# Substitutions in a minibinder against a DUF1844 protein

The target is a DUF1844 domain-containing protein from the Bacteroidota/Chlorobiota group.

Target sequence: MQPSFLTVVQMFQLEGMVALGKMLNPATNQITKNLDHAKYVIDILDILAEKTSGNLTDDEKKFLDHTVSTLKLNFLEESKSNVLPSPSGTA

Starting binder sequence: SLTMLDETILFAAALAANREFLTPVVRMFAHMQHGPDADVDDEVEKTVDKIIGNPRAFAERYAEELIKNGTEVKSAEHVVELFVRGFEEFAKLN

Here is the predicted structure of the unmutated complex.
């Protein structure tokens, strides 16, 4: 496997999928769901999208955008089941 | 078109085709489960040996556990086929 921008994004995609509980942790074959960690991975990818703006090939941009959008959607879905009613809403 | 799960399985297969790439990734995941201070060296080495030594058997156990834990997949066979085919393609040049 040769290093590339796609490989960098794929590493975070793998980490994000495990953290979301969509894949098992391959070291233990157990679910290692950690939504704070999943959010952290998504935030890293958002930073990469910002810092690489205008400097990606079409394929690189498409894959990065797809990865970020899909991880965010999955994060929101998993967060709904863990969200408690909050009394500290805005006025 | 491939789902994100399919894409991720194919990438995991590519990592598994090279011990040098696979080992630090498995170590990261062992620490994700056990914490940053855990001694994971034996677990990592054993896991890497299992994956590289028999990727089909690893994928079969992984797919079984994935379904038991409720992840939506087309089938266990789909998961195994993606991993094994990806492993074989990255392990050899055509």
């Amino acid at each position: 496997m040769q290093p590339s921008f796609l490989t960098v994004v794929q590493m975070f995609q793998l980490e994000g999928m495990v953290a979301l509980g969509k894949m098992l942790n391959p070291a233990t074959n157990q679910i290692t769901k950690n939504l704070d960690h999943a959010k952290y991975v998504i935030d890293i990818l958002d930073i990469l999208a910002e810092k690489t703006s205008g400097n990606l090939t079409d394929d690189e941009k498409k894959f990065l955008d797809h990865t970020v959008s899909t991880l965010k959607l999955n994060f929101l879905e998993e967060s709904k089941s863990n969200v408690l009613p909050s009394p500290s809403g805005t006025a | 078109s491939l789902t994100m799960l399919d894409e991720t399985i194919l990438f995991a297969a590519a990592l598994a085709a090279n011990r040098e790439f696979l080992t630090p990734v498995v170590r990261m995941f062992a620490h994700m489960q056990h914490g940053p201070d855990a001694d994971v060296d034996d677990e990592v080495e054993k896991t890497v040996d299992k994956i590289i030594g028999n990727p089909r058997a690893f994928a079969e156990r992984y797919a079984e556990e994935l379904i038991k834990n409720g992840t939506e997949v087309k089938s266990a066979e789909h998961v195994v086929e993606l991993f094994v085919r990806g492993f074989e393609e990255f392990a050899k040049l055509n």

All structures and outcomes here are computed from models of the interface, not measured.

## 1. V26M/T47M

What happens when methionine replaces both Val26 in binder helix 2 and Thr47 in helix 3?

Prediction: Computed binding is essentially unchanged, and the parent sequence is kept. Binder residue 26 moves its contact from target Ala27 to Pro26. Met47 gives up threonine's hydrogen bond to the Ala27 backbone and rests against both of these loop residues, so nonpolar contact may offset the lost bond.

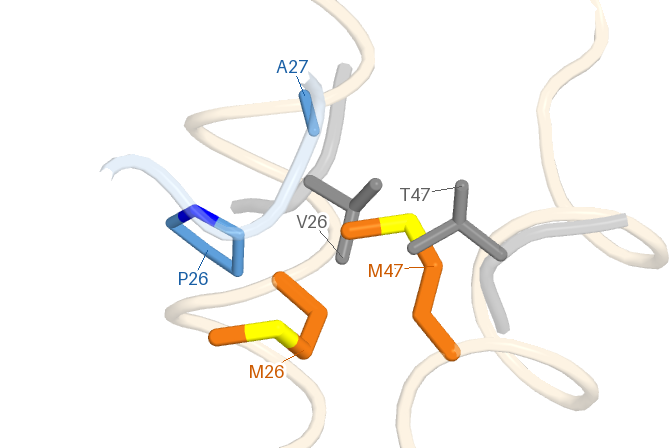
V26M/T47M beside target Pro26 and Ala27, with old side chains gray, new ones orange and target residues blue. Each close-up shows one of several predicted models, with close polar atoms joined by dashes; the text follows the consensus of the predictions, so the two can differ.

## 2. E7Q/F58V

How does the binder respond to E7Q in helix 1 combined with F58V in helix 4?

Prediction: There is a large predicted loss. Binder Gln7 preserves the hydrogen bond to target Gln13. Phe58 only grazes target Pro26 and Asn29, and Val58 makes no lasting contact. Hydrogen bonds from binder Tyr62 and Gln33 to the target also disappear. The ring may support its neighbors, but neither substitution is tested alone.

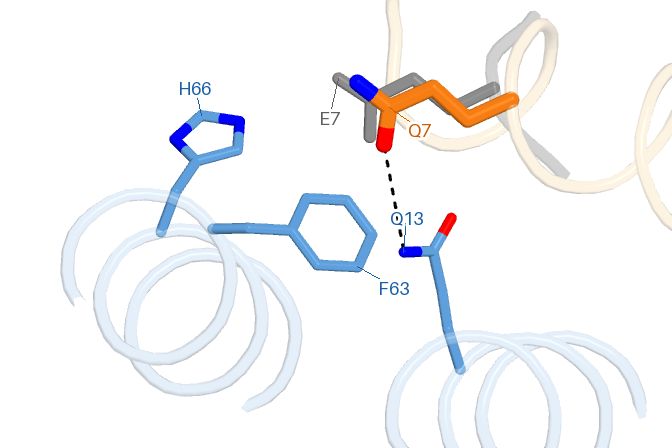
E7Q with target Gln13, Phe63 and His66.

## 3. F11T/T71W

What if binder helix 1 loses a ring through F11T while a loop gains one through T71W?

Prediction: Modelled binding stays about the same. Binder Phe11 contacts target Met1, Thr7, Gln10, Met11 and Leu14, whereas Thr11, in a shifted pose, meets only Met23. Trp71 trades threonine's hydrogen bond to the target Lys22 backbone for one to Gly21, and lies against Gly21, Lys22 and Glu78. The two effects may cancel.

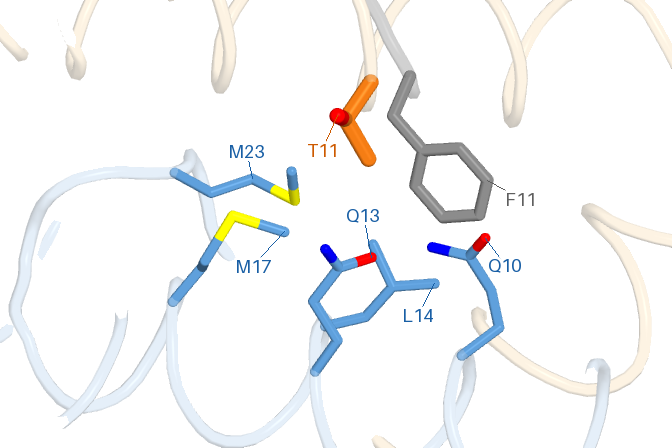
F11T near target Gln10, Leu14 and Met23, with the old binder overlaid on the new pose.

## 4. F29I

What does isoleucine do in place of Phe29 in binder helix 2?

Prediction: The substitution is computed to be unfavorable. Phe29 spans target Leu14, Glu15, Val18 and Pro26, with a backbone hydrogen bond to Asn25. Ile29 retains only Pro26, and the binder shifts. Isoleucine is hydrophobic too, but probably lacks the reach to bridge the target's helix and loop.

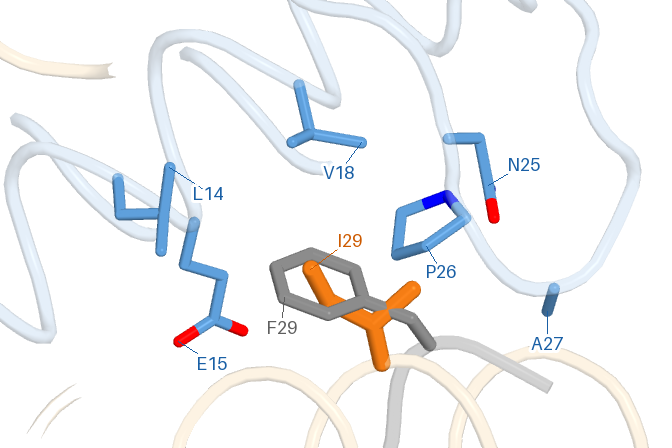
F29I among target Leu14, Glu15, Val18, Asn25 and Pro26.

## 5. F58Y

What follows from adding a hydroxyl to Phe58 in binder helix 4?

Prediction: Predicted binding is improved, and F58Y enters the parent sequence. Where phenylalanine only brushes target Pro26 and Asn29, tyrosine settles against Leu24. The pose changes: binder Thr8 reaches target Lys22 and binder Phe11 reaches Gln13 and Met23, while binder Met4 leaves Gln13, Met17 and Thr67. The hydroxyl shows no hydrogen bond to the target, so the benefit may come from this new seating.

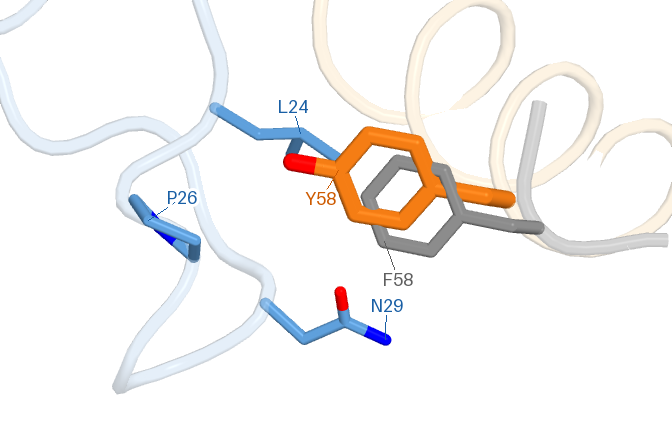
F58Y with target Leu24, Pro26 and Asn29, the old binder superimposed on the new pose.

## 6. L66D

How does aspartate fare in place of Leu66 in binder helix 4?

Prediction: Expected binding is sharply reduced. Leu66 sits against target Lys22 and Ile31, but Asp66 scarcely reaches Ile31. Binder Thr8 and Phe11 also lose the contacts gained with F58Y. A short, charged side chain is probably costly to shield from water beside Ile31, even with a lysine nearby.

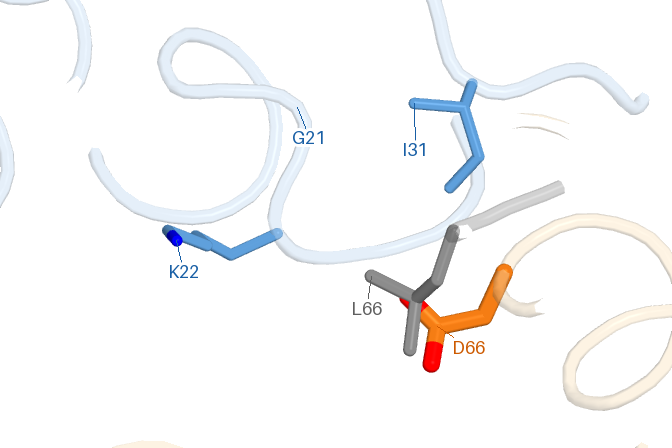
L66D beside target Gly21, Lys22 and Ile31.

## 7. E43M

Does exchanging Glu43 for methionine in binder helix 3 matter?

Prediction: The exchange is computed to be neutral. Glu43 makes only glancing contact with target Ala27, and Met43 finds no stable partner. The position seems too peripheral for this change in chemistry to count.

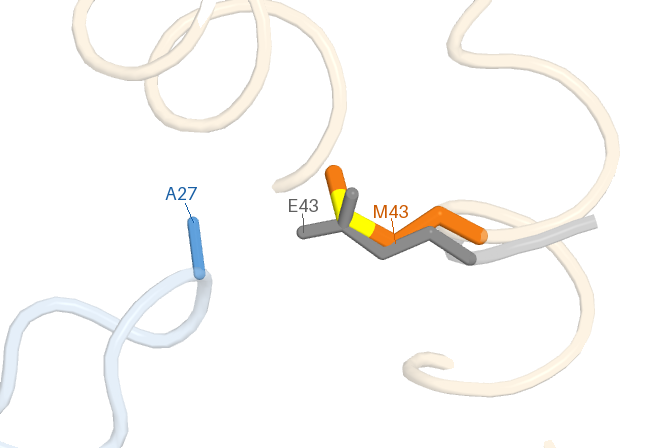
E43M near target Ala27.

## 8. E65A/N69S

What is the effect of shortening both Glu65 and Asn69 in binder helix 4?

Prediction: Predicted binding is about level with the parent sequence. Binder Ala65 still touches target Ile31 but loses glutamate's hydrogen bond to that backbone, along with contact to Leu24 and Gln30. Ser69 keeps asparagine's contact with Ile31 and adds a backbone hydrogen bond to target Lys33, which may compensate.

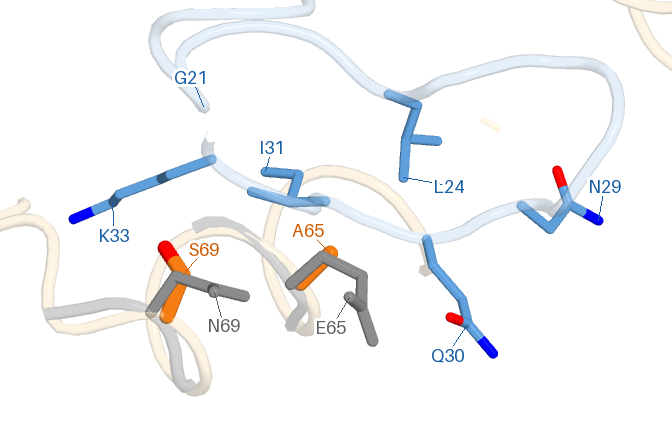
E65A/N69S with target Leu24, Gln30, Ile31 and Lys33.

## 9. F11S/E65W

What comes of pairing serine at binder position 11 with tryptophan at 65?

Prediction: The pair is computed to be strongly unfavorable. The binder cannot be placed reliably, so its new contacts are unknown. In the parent sequence, Phe11 covers target Gln13, Leu14 and Met23, and Glu65 fits against target Leu24, Gln30 and Ile31. Lost packing in helix 1, crowding at helix 4, or both could be responsible.

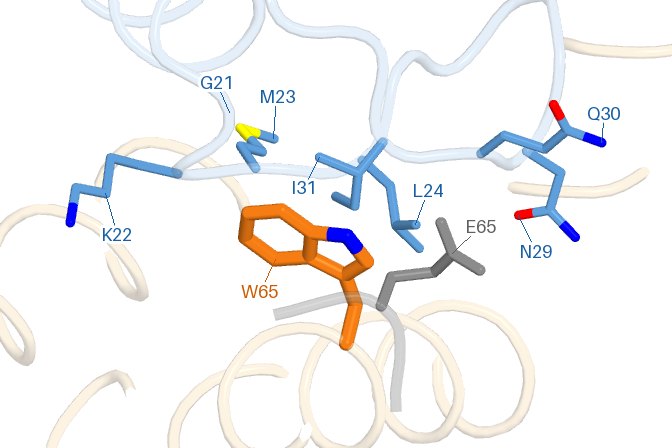
E65W with target Leu24, Asn29, Gln30 and Ile31.

## 10. A12I

How does a bulkier isoleucine compare with Ala12 in binder helix 1?

Prediction: Neither a gain nor a loss is predicted. Both side chains touch target Met23. With isoleucine, binder Thr8 and Phe11 lose their hold on that methionine, and helix 2 contacts rearrange. The added bulk appears mainly to redistribute the packing.

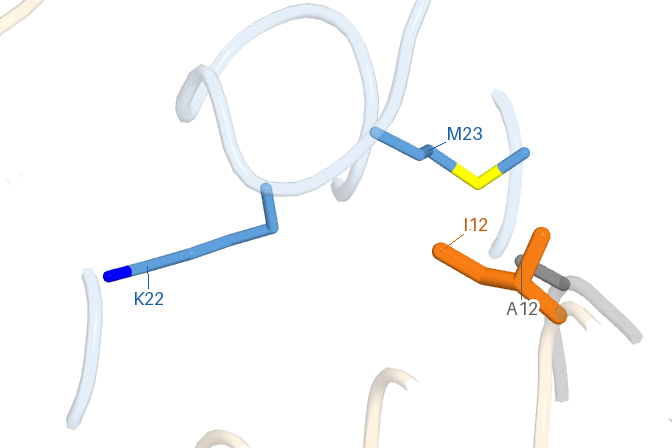
A12I next to target Lys22 and Met23.

## 11. Y58I

What if Tyr58 in binder helix 4 becomes isoleucine?

Prediction: Computed binding is reduced. Tyr58 leans on target Leu24, while Ile58 has no persistent contact with the target. Valine also falls short of the target in variant 2, suggesting that a branched aliphatic side chain cannot supply tyrosine's reach here.

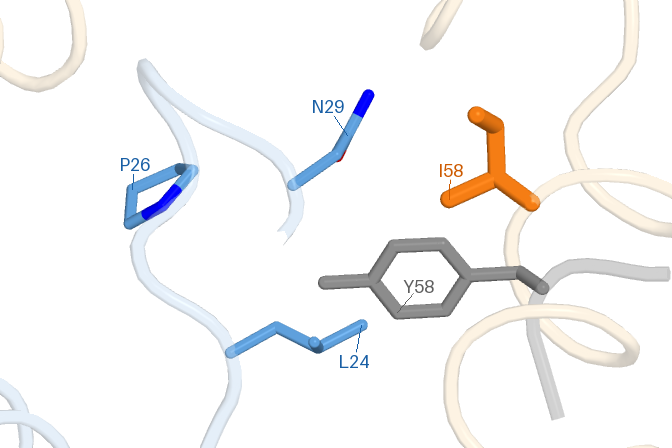
Y58I with target Leu24, Pro26 and Asn29.

## 12. E65D

Does shortening binder Glu65 by one carbon, while keeping its charge, make a difference?

Prediction: The result is a predicted loss. Asp65 retains target Leu24, Ile31 and the hydrogen bond to the Ile31 backbone, losing only Gln30. Alanine also loses Gln30 in the neutral variant 8, so contacts alone do not explain this. Aspartate may hold its charge in a less suitable place.

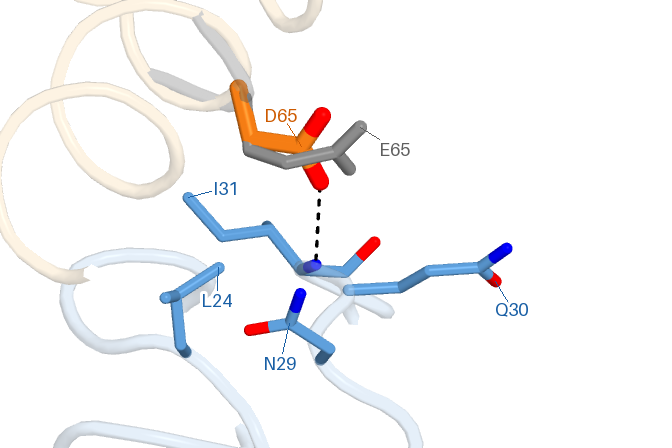
E65D beside target Leu24, Gln30 and Ile31.

## 13. F21Y

How does tyrosine perform in place of Phe21 in binder helix 2?

Prediction: Modelled binding is effectively unchanged. Phe21 meets target Met1, Gln10 and Leu14, whereas Tyr21 keeps only Met1. Binder Phe11 picks up the contact with Gln10, perhaps making up the difference.

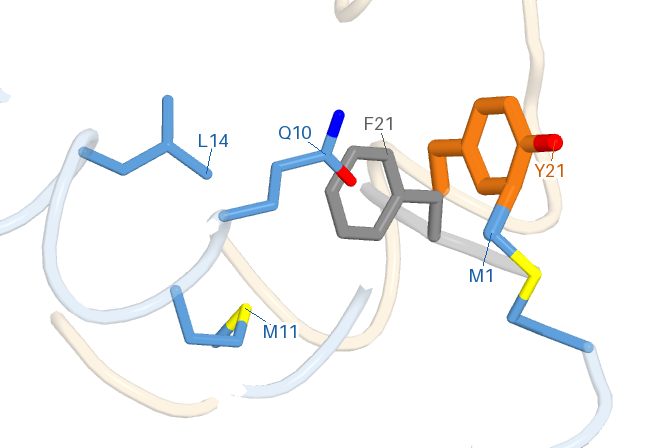
F21Y among target Met1, Gln10, Met11 and Leu14.

## 14. F29D/E65D

What happens with aspartate at both binder positions 29 and 65?

Prediction: Predicted binding is greatly reduced. No trustworthy arrangement of the complex emerges. E65D is already unfavorable alone, and F29D puts a charge where a ring lies against target Val18, Asn25 and Pro26. Removing that nonpolar cover plausibly adds to the loss.

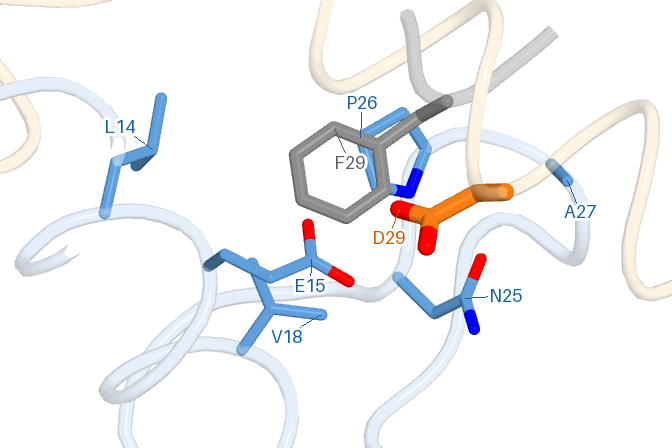
F29D with target Leu14, Val18, Asn25 and Pro26.

## 15. L15V/V25A

What results from trimming Leu15 in binder helix 1 and Val25 in helix 2?

Prediction: The pair brings a predicted gain, and both substitutions join the parent sequence. Both original residues contact target Leu14; Val15 now only skims it, and Ala25 retains just target Met11. Binder Phe21 leaves Leu14 and reaches target Thr7, while binder Pro24 and Met28 gain target Met11 and Glu15, respectively. Smaller side chains may let helix 2 settle closer, though their separate contributions are unknown.

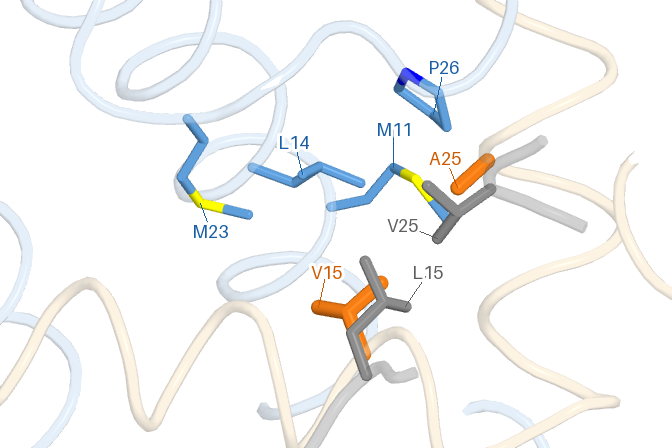
L15V/V25A with target Met11, Leu14, Met23 and Pro26.

## 16. N69V/T71W

How does valine at position 69 in binder helix 4 combine with tryptophan at loop position 71?

Prediction: The combination is computed to be unfavorable. Val69 touches target Ile31, as asparagine does. Thr71 hardly meets the target, while Trp71 lies along target Gly21, Lys22 and Glu78 and hydrogen bonds to the Gly21 backbone. These added contacts leave the loss unexplained.

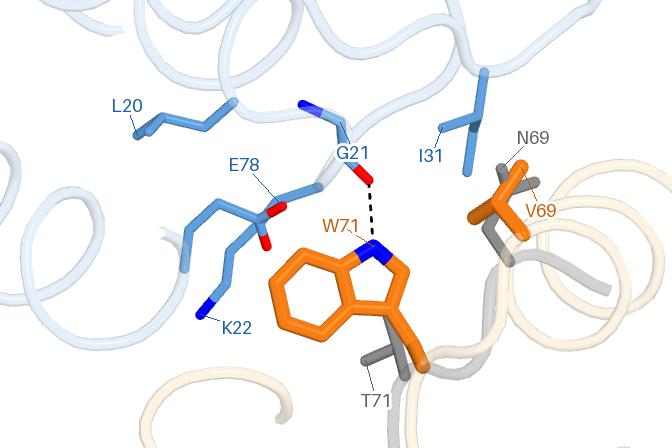
N69V/T71W near target Gly21, Lys22, Ile31 and Glu78.

## 17. A12V/N69Q

What about modestly enlarging both binder Ala12 and Asn69?

Prediction: A large loss of binding is predicted. Val12 stays on target Met23, although binder Thr8 loses it. Gln69 keeps target Ile31 and adds a hydrogen bond to its backbone. Since position 12 tolerates isoleucine, suspicion leans toward N69Q or the pairing, but the contacts give no clear cause.

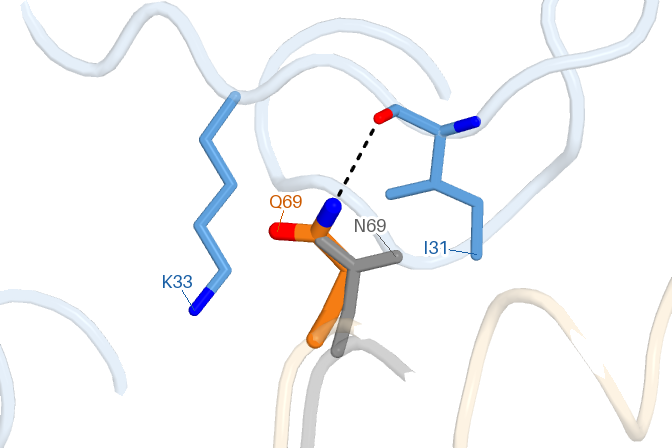
N69Q beside target Ile31 and Lys33.

## 18. T8W/T47F

What do aromatic rings do in place of Thr8 in binder helix 1 and Thr47 in helix 3?

Prediction: Expected binding is reduced. Trp8 keeps target Lys22 but exchanges Met23 for Met17 and Asn74, and binder Met4 loses Asn74. Phe47 rests on target Ala27, whereas threonine lightly touches Pro26. Tryptophan may disturb the seating of helix 1, but its effect cannot be separated from that of T47F.

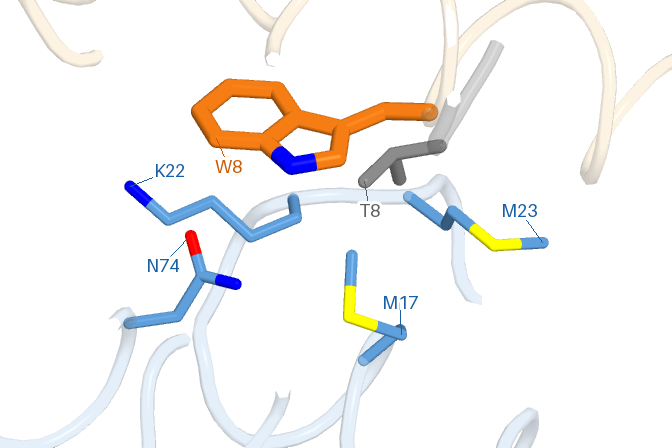
T8W among target Met17, Lys22, Met23 and Asn74.

## The best design and what the target favors

The best design carries L15V/V25A/F58Y, and its predicted binding is greatly improved over the start, with a confidently modelled interface.

Final binder sequence: SLTMLDETILFAAAVAANREFLTPAVRMFAHMQHGPDADVDDEVEKTVDKIIGNPRAYAERYAEELIKNGTEVKSAEHVVELFVRGFEEFAKLN

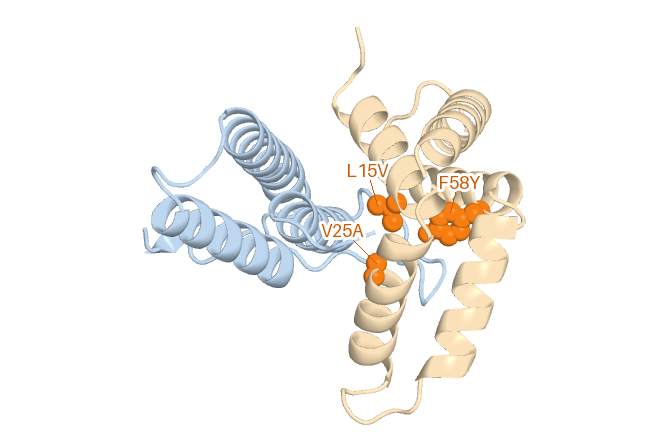
The final complex, with the target pale blue, the binder pale orange and the L15V/V25A/F58Y side chains as orange spheres.

The predictions favor a binder that covers both the target helix from Thr7 to Val18 and the loop from Lys22 to Ile31. Along the helix, binder Phe11, Phe21 and Phe29 supply broad aromatic surfaces. The case is clearest for Phe29, which bridges to target Pro26; position 21 also accepts tyrosine, and position 11 is never changed alone. Small nonpolar residues at binder positions 15 and 25 are favored as a pair.

Along the loop, binder Thr8 and Ala12 meet target Met23, binder Tyr58 and Tyr62 meet target Leu24, and binder Glu65, Leu66 and Asn69 gather around target Ile31. Here the predictions prefer tyrosine at 58, glutamate over aspartate at 65, and nonpolar leucine at 66.

They argue against isoleucine in place of the rings at 29 and 58, and against aspartate at hydrophobic contacts, clearly at 66 and probably at 29. Extra bulk around binder positions 8, 12, 47 and 71 brings no predicted gain in the variants tried, even where it adds contacts.